Interviewer: How does an antibody grip a largely helical surface where exposed hydrophobic side chains lie among charged and polar ones? That is the problem posed by this DUF2508 domain-containing protein from Bacillota.

Target: MDEKVAFPAIIEELITNAKGNTQAFRSAIDKDDKLFLSGKQLAYYEVLLTIHNRLVSADEELKDYGLDICLEKEIL

Starting antibody Fv: VH: QVQLVQSGAEVKKPGASVKVSCKASGYNFLVVYIHWVRQAPGQRLEWMGDINFLFNEKGYNQKFKGRVTITRDTSASTAYMELSSLRSEDTAVYYCARQFFSELDSWGQGTLVTVSS VL: DIVMTQSPLSLPVTPGEPASISCRSRQSPLHSDLEKHLAWYLQKPGQSPQLLIYKASNRASGVPDRFSGSGSGTDFTLKISRVEAEDVGVYYCFQNLLNYSTFGGGTKLEIK

Co-folded model of the target and the binder:
């Protein structure tokens, strides 16, 4: 699999899954479910932030990876 | 160890607003609910509301009829509680507390707000 | 809306004697397990509240084993097997079941 195709696709999938988790959180009414989904979303945020920071350190163009976004606005 | 440090005491006139801050330090604050609880002199603890820091979701005690606004600044690890249209009955110590699972395991030192003419 | 009613409101106790504090919900627990979200706090004179018991029966770190919690459904009890002078203060039950939390009215424990 070509890294130039696979890596942006993986990032897109992670963002899509994080947005799905936000919707699950908004729909939950049980505090236990809300706490679980909060932990899951923190994991998505930290992974995506790590990728973002590594791409910046490597002098990559974030828009080529779909990370020219504000993560807090998009998935929190 | 999580520490919650609140802003200092305030004196306000009736009709004004007050905004109390609660800064968290220690381990990852982004997952934690923050609650606001007040206690008038000689009175019981009264829950005011909460906020999920990660999703910015808020819950409020209906008693305050929209006079309370809870906000947060994730980059500063700080929650805020603003109470508007102050009355003498709002004189109280205001606490913030961190929720771990379902319990409030860490409490701020309290902020005395005095409402007088 | 879950209303928590505590009794007694005032509890004078002789040192070394047991104490018992009741906390009751008026709402039906049809959808949720209130005991998983029921906690007890102690506010000593001049201090912020401190956690004693979580999930109805679990002692928080550093809490002496003379404190115990029990109960299920709508009825919960905090017991102190032998009251000591340092136990003076106001005890609160607290529920955080749904998106609305409430404290009980408090029980002031005093030494006779």
């Amino acid at each position: 699999m070509d890294e130039k195709v696979a890596f942006p696709a993986i990032i897109e999938e992670l963002i899509t899954n994080a947005k799905g988790n936000t919707q699950a959180f908004r729909s939950a009414i049980d505090k236990d479910d809300k706490l679980f989904l909060s932990g899951k979303q923190l994991a998505y945020y930290e992974v995506l932030l790590t990728i973002h920071n590594r791409l910046v350190s490597a002098d990559e163009e974030l828009k080529d990876y779909g990370l020219d976004i504000c993560l807090e606005k998009e998935i929190l | 160890q999580v520490q919650l440090v609140q802003s200092g005491a305030e004196v306000k006139k009736p009709g004004a607003s007050v905004k109390v801050s609660c800064k968290a330090s220690g381990y990852n604050f982004l997952v934690v609910y923050i609650h606001w609880v007040r206690q008038a002199p000689g009175q019981r603890l009264e829950w005011m509301g909460d906020i999920n820091f990660l999703f910015n979701e808020k819950g409020y005690n209906q008693k305050f009829k929209g006079r309370v606004t809870i906000t947060r600044d994730t980059s500063a690890s700080t929650a805020y509680m603003e109470l508007s249209s102050l009355r003498s009955e709002d004189t109280a110590v205001y606490y913030c507390a961190r929720q771990f699972f379902s319990e409030l395991d860490s409490w701020g030192q309290g902020t005395l707000v005095t409402v007088s003419s | 809306d879950i209303v928590m009613t505590q009794s007694p409101l005032s509890l004078p106790v002789t040192p070394g004697e047991p104490a018992s504090i009741s906390c009751r919900s008026r709402q039906s627990p049809l959808h949720s397990d209130l005991e998983k979200h029921l906690a007890w706090y102690l506010q000593k004179p001049g201090q912020s509240p401190q956690l004693l018991i979580y999930k109805a029966s679990n002692r928080a770190s550093g809490v002496p084993d003379r404190f115990s919690g029990s109960g299920s459904g709508t009825d919960f009890t905090l017991k102190i097997s032998r009251v000591e002078a340092e136990d003076v203060g106001v005890y609160y039950c607290f529920q955080n079941l749904l998106n609305y939390s409430t404290f009980g009215g408090g029980t002031k424990l005093e030494i006779k």

Designer: It has to cover the greasy groups while giving partners to any charges it buries. All structures and outcomes here are model predictions, with no binding measurements behind them. Numbering is sequential along each chain; HC and LC mark the antibody's heavy and light chains, and unmarked residues are the target's.

Interviewer: The first candidate combines HC N52Q and LC N99W. HC Asn52, in CDR-H2, lies against Phe25 and hydrogen-bonds to Ser38, while LC Asn99 grazes Lys31. What is the pair likely to do to binding?

Designer: Likely diminish it. No reliable pose emerges, so I can't tell whether the longer amide or the bulky indole is responsible.

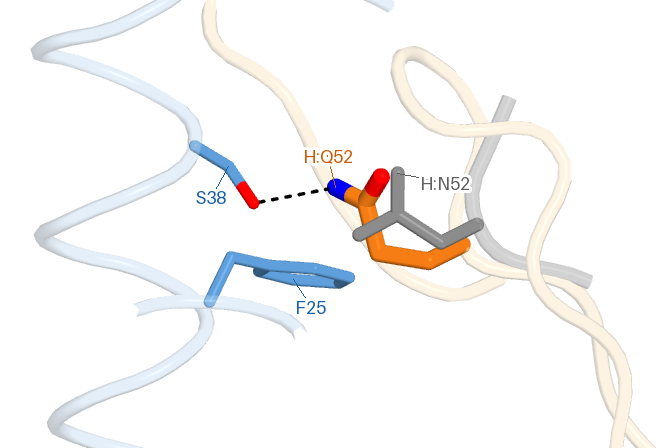
HC N52Q near Phe25 and Ser38, with the old side chain gray, the new one orange and target residues blue. In every panel, a dashed line is a polar contact in that particular model; the discussion ignores those that don't recur across predictions.

Interviewer: HC Glu57 touches Phe25 and forms a salt bridge with Lys34; HC Phe101 brushes Leu35. True or false: relative to the running best, HC E57R with HC F101A would favor binding.

Designer: False; it is predicted to disfavor binding strongly, and the pose is uncertain. Arginine plausibly turns attraction to Lys34 into repulsion, though losing the aromatic ring may also matter.

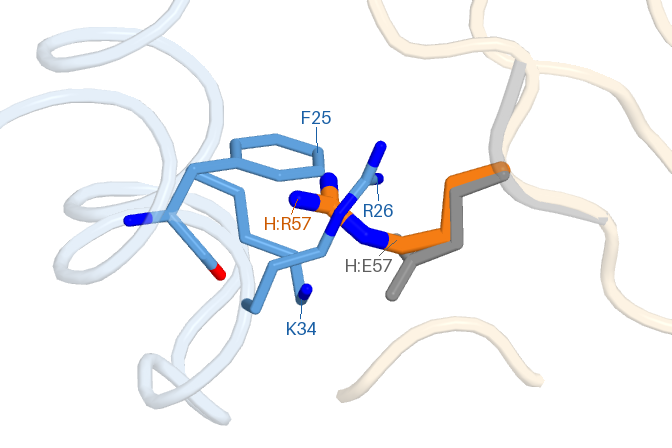
HC E57R, overlaid on the earlier pose, with Phe25, Arg26 and Lys34.

Interviewer: HC Val31, in CDR-H1, has no stable contact. Is binding diminished in the HC V31I variant?

Designer: No, predicted binding is about the same. Isoleucine finds no lasting partner either. A hydrogen bond appears between LC His37 and Asp32, but we keep valine.

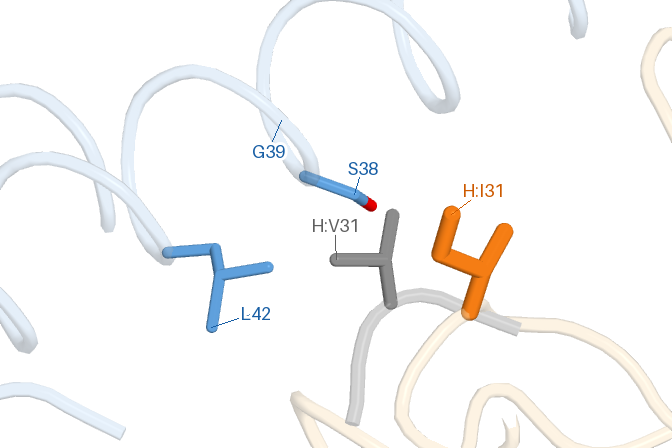
HC V31I with Ser38, Gly39 and Leu42.

Interviewer: Neighboring HC Leu30 also lacks a steady contact. How would binding shift with HC L30V?

Designer: It would probably not shift. Valine meets Leu42, apparently too marginally to matter, so the starting design stands.

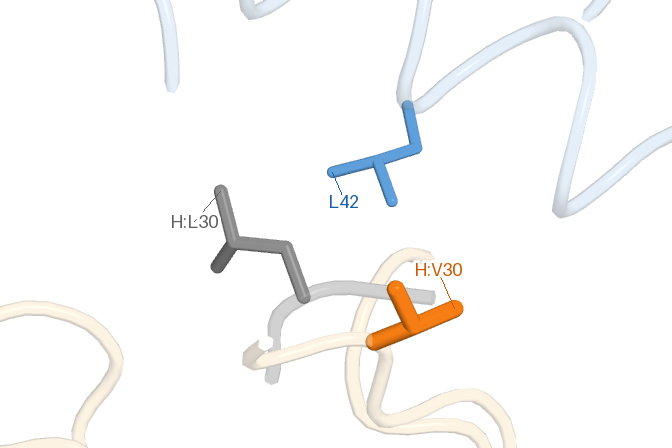
HC L30V near Leu42, with the old binder overlaid on the new pose.

Interviewer: Say what HC V31W with HC N52Y does to the interaction. That replaces the unengaged valine and the asparagine contacting Phe25 and Ser38.

Designer: It loosens the predicted interaction greatly, leaving no trustworthy pose. Both candidates that enlarge HC Asn52 lose ground, suggesting limited room there, but neither changes it alone.

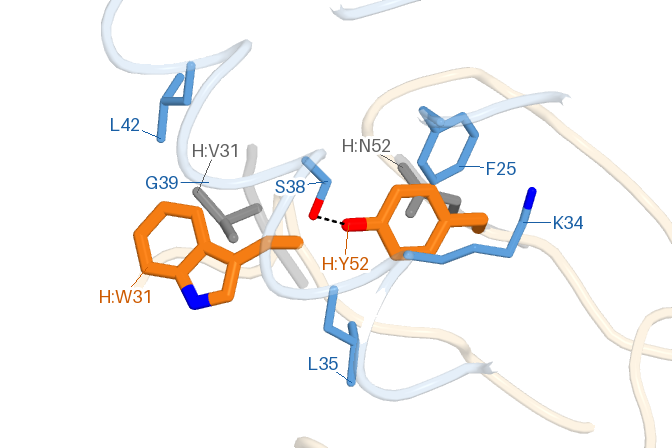
HC N52Y and HC V31W with Phe25, Leu35, Ser38 and Leu42.

Interviewer: In CDR-H2, HC Leu54 touches Ser38, Gln41, Leu42 and Leu76. HC Phe55 covers Thr22, Phe25, Arg26, Ser38 and Gln41, with a backbone hydrogen bond to Arg26. Verdict on HC L54Q with HC F55M?

Designer: Beneficial in the model, making this the running best. HC Gln54 keeps Ser38 and Leu42, and HC Met55 keeps Phe25, Ser38 and Gln41. Those footprints shrink, but HC Val31 now reaches Gly39 and HC Tyr33 reaches Lys31. Perhaps the more flexible side chains let neighboring loops settle closer.

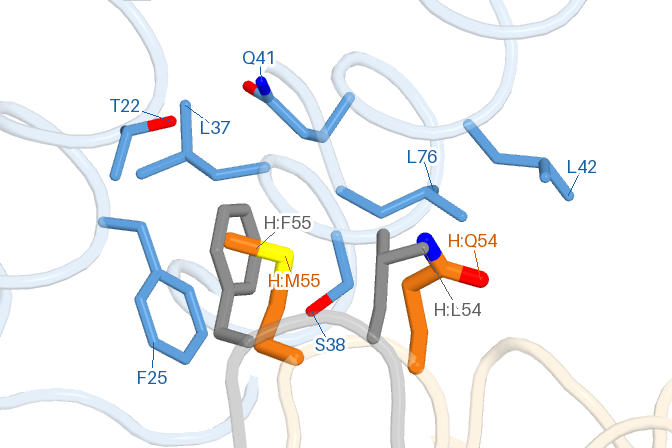
HC F55M and HC L54Q with Phe25, Ser38, Gln41, Leu42 and Leu76.

Interviewer: LC Tyr100, in CDR-L3, makes no persistent contact. What is LC Y100S likely to do to binding?

Designer: Likely enhance it, and we carry it forward. Serine makes no steady contact either, so contacts don't explain the gain. Removing the ring might help the loop arrange itself.

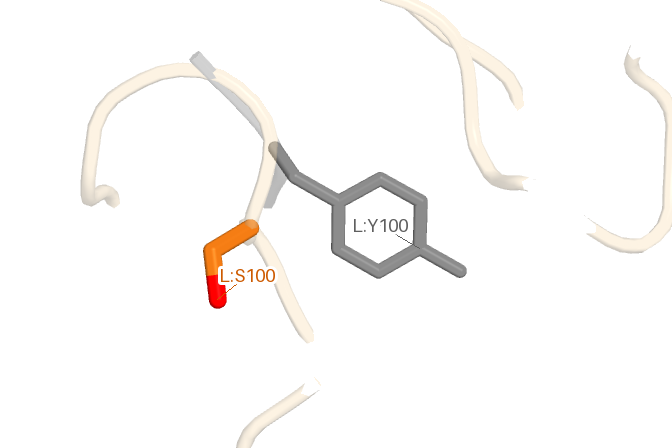
LC Y100S, with no target residue close enough to show.

Interviewer: In the same loop, LC Asn96 hydrogen-bonds to Lys31. True or false: LC N96Q would favor binding.

Designer: False; the prediction is weaker binding. Glutamine rests against Lys31 without the hydrogen bond, while HC Gln54 loses Leu42 and LC Leu98 loses Lys34. The extra methylene probably misplaces the amide.

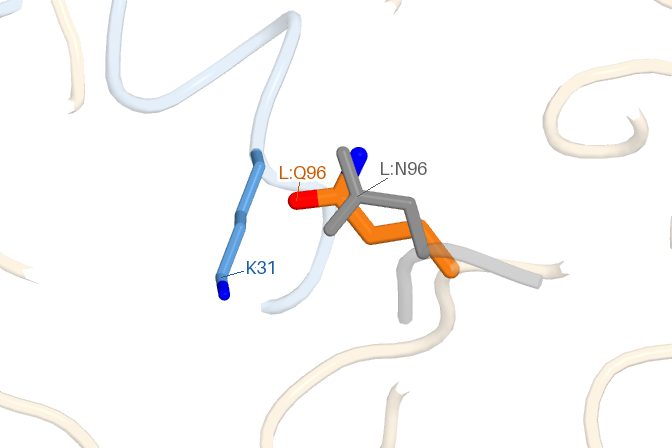
LC N96Q beside Lys31.

Interviewer: HC Gln54 touches Ser38 and Leu42, while HC Leu104 has no stable contact. Is binding diminished with HC Q54L and HC L104I?

Designer: No; predicted binding is enhanced, and both substitutions join the running best. The restored leucine adds Leu76, which HC Met55 now touches too, while HC Ile104 stays unengaged. Leucine plausibly suits this hydrophobic patch better than an amide, though I can't separate the two substitutions. It also hints that methionine drove the earlier CDR-H2 gain.

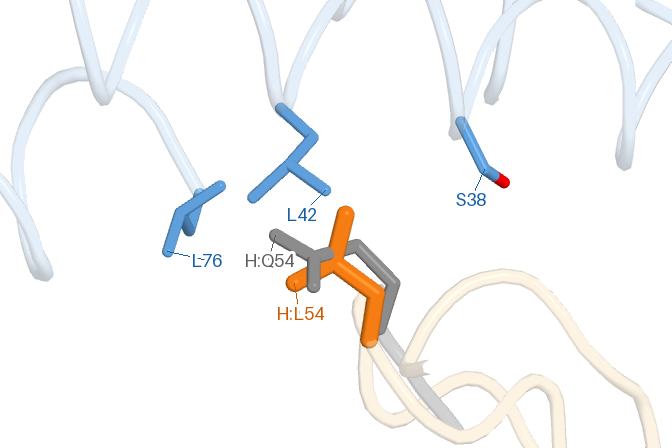
HC Q54L with Ser38, Leu42 and Leu76.

Interviewer: HC Met55 now spans Phe25, Ser38, Gln41 and Leu76, and HC Gln99, in CDR-H3, rests on Leu35. How would binding shift with HC M55I and HC Q99E?

Designer: It would likely weaken sharply. Isoleucine retains only Phe25 and Ser38. Glutamate forms a salt bridge with Lys31 but sits close to the like-charged Asp32. HC Phe101 gains Asp32, Leu35 and Phe36, yet HC Val31 leaves Ser38 and Gly39, and HC Asn52 leaves Phe25. Shorter reach and charge repulsion could both contribute.

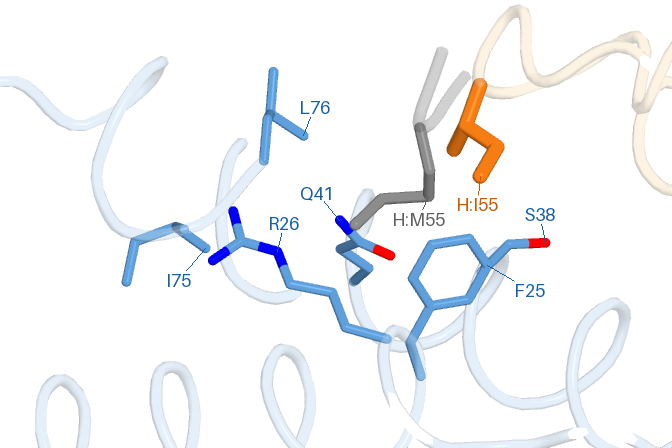
HC M55I with Phe25, Ser38, Gln41 and Leu76.

Interviewer: HC Asp50 has a salt bridge to Lys31, and LC His37 hydrogen-bonds to Asp30. Say what HC D50N with LC H37W does.

Designer: It loosens the modelled interaction greatly. Asparagine holds no steady contact, and tryptophan lies against Lys31 and Leu35 instead of bonding to Asp30. HC Val31 loses Leu35, Ser38 and Gly39. New contacts to Gln41, Arg26 and Glu72 apparently can't make up for this and the lost polar pairings.

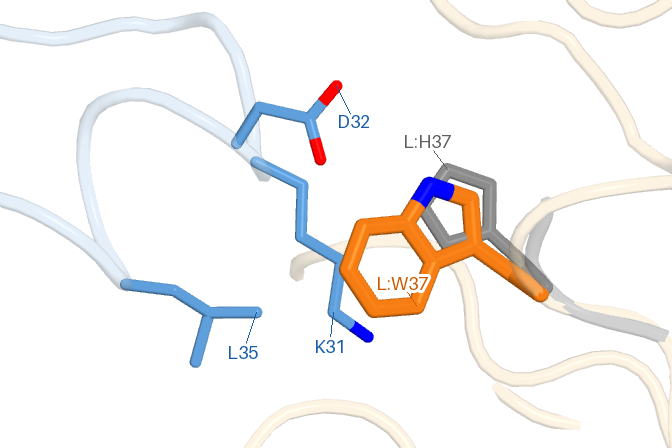
LC H37W with Lys31, Asp32 and Leu35, with the old binder overlaid on the new pose.

Interviewer: Verdict on HC M55Q with LC N96D? The methionine contacts Phe25, Ser38, Gln41 and Leu76, and the asparagine hydrogen-bonds to Lys31.

Designer: Detrimental, by prediction. Aspartate makes a salt bridge with Lys31, and CDR-H3 gains contacts with Lys31, Asp32 and Leu35. Glutamine keeps Phe25 and hydrogen-bonds to Ser38, but gives up Gln41 and Leu76, as isoleucine does. That lost packing may outweigh the polar gains, or another acid near Lys31 may be unwelcome.

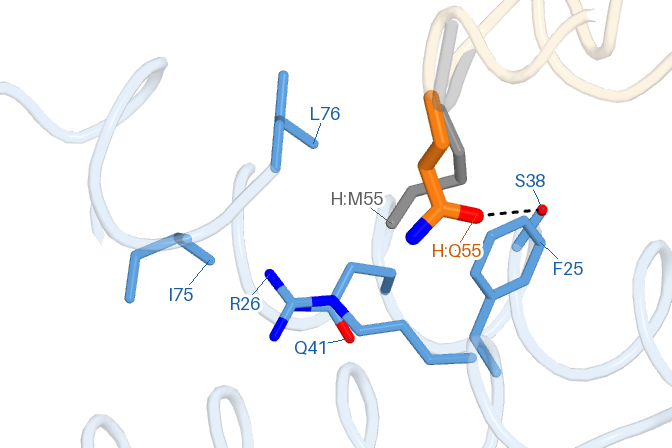
HC M55Q with Phe25, Ser38, Gln41 and Leu76.

Interviewer: HC Asn28, in CDR-H1, has no lasting contact. What is HC N28S likely to do to binding?

Designer: Likely nothing. Serine is equally unengaged, and although HC Val31 picks up Leu42, the running best stays.

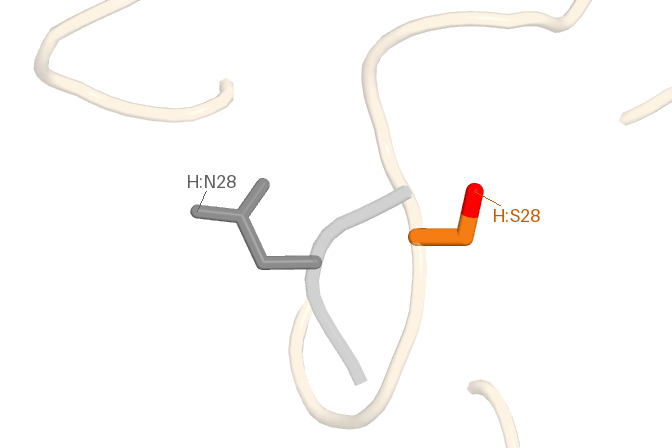
HC N28S, with no target residue close enough to show.

Interviewer: HC Val32 just grazes Leu35. True or false: HC V32Q would favor binding.

Designer: False; it is expected to disfavor binding. Glutamine hydrogen-bonds to Ser38 and the Leu35 backbone, and contacts appear elsewhere with Thr22, Arg26 and Glu46. But HC Val31 comes off Leu35, Ser38 and Gly39, so the new bonds seem to cost the loop its close fit.

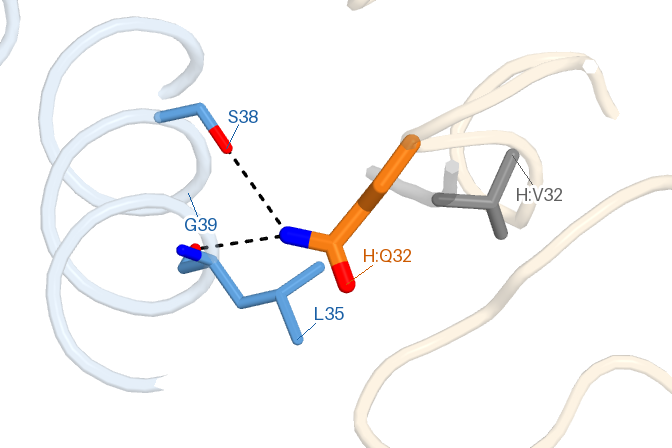
HC V32Q with Leu35, Ser38 and Gly39.

Interviewer: LC Leu30 and LC Ser32, in CDR-L1, have no stable contacts. Is binding diminished with LC L30P and LC S32I?

Designer: No, it is predicted to stay about level. Proline finds no partner and isoleucine only skims Ile29, so neither is adopted.

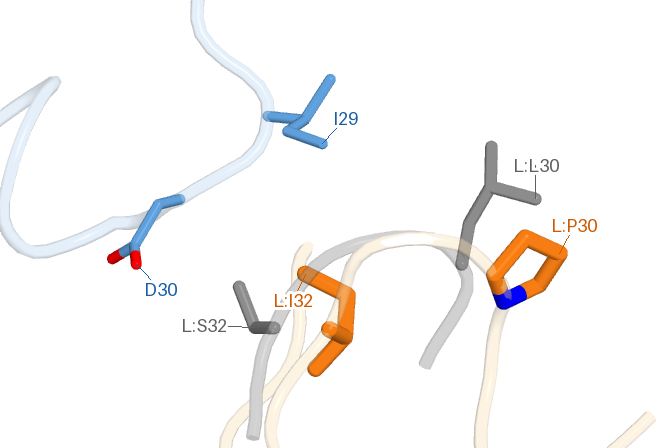
LC S32I and LC L30P with Ile29 and Asp30.

Interviewer: How would binding shift if LC S32I came with LC E35K? Neither original residue steadily touches the target.

Designer: It would probably not shift. Neither replacement engages, which may be why even a charge reversal is tolerated. The running best is unchanged.

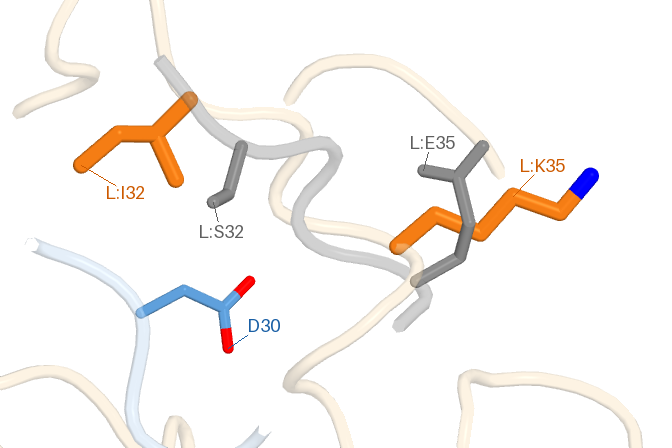
LC S32I and LC E35K with Asp30.

Interviewer: Which design comes out best overall?

Designer: The one carrying HC F55M, HC L104I and LC Y100S, with HC Leu54 restored. It has a confidently modelled interface and is predicted to bind far better than the start.

Final Fv: VH: QVQLVQSGAEVKKPGASVKVSCKASGYNFLVVYIHWVRQAPGQRLEWMGDINFLMNEKGYNQKFKGRVTITRDTSASTAYMELSSLRSEDTAVYYCARQFFSEIDSWGQGTLVTVSS VL: DIVMTQSPLSLPVTPGEPASISCRSRQSPLHSDLEKHLAWYLQKPGQSPQLLIYKASNRASGVPDRFSGSGSGTDFTLKISRVEAEDVGVYYCFQNLLNSSTFGGGTKLEIK

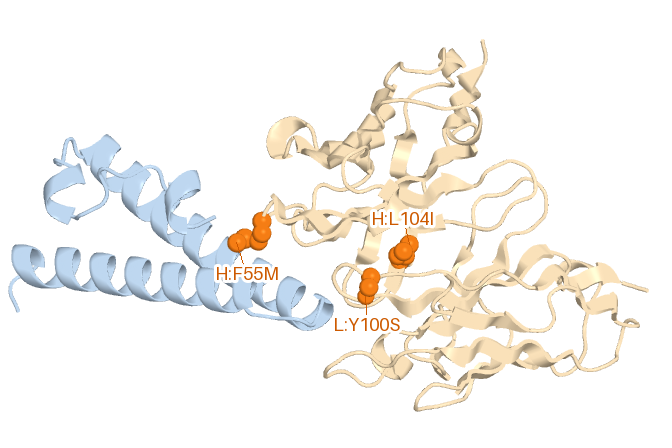
The final complex, with the target pale blue, the binder pale orange and side chains differing from the start as orange spheres.

Interviewer: So what does this target want from a binder?

Designer: The predictions favor leucine at HC 54 and flexible, nonpolar methionine at HC 55, together covering Phe25, Ser38, Gln41, Leu42 and Leu76. They favor compact HC Asn52 bonding to Ser38, and HC Val31, HC Tyr33 and HC Gln99 lying against Leu35.

The lysines get acidic partners: HC Glu57 for Lys34 and HC Asp50 for Lys31. Lys31 also takes hydrogen bonds from LC Asn96, LC Ser101 and the LC Leu97 backbone. Nearby, LC His37 bonds to Asp30, while LC His31 and LC Leu98 cover Ile29. Serine is preferred to tyrosine at LC 100.

The predictions disfavor glutamine at LC 96 or HC 32. With less certainty, because those substitutions come in pairs, they argue against enlarging HC Asn52, removing either acid, making HC 55 branched or polar, or adding negative charge near Asp32. A new salt bridge or hydrogen bond does not pay off in these candidates when existing packing is lost.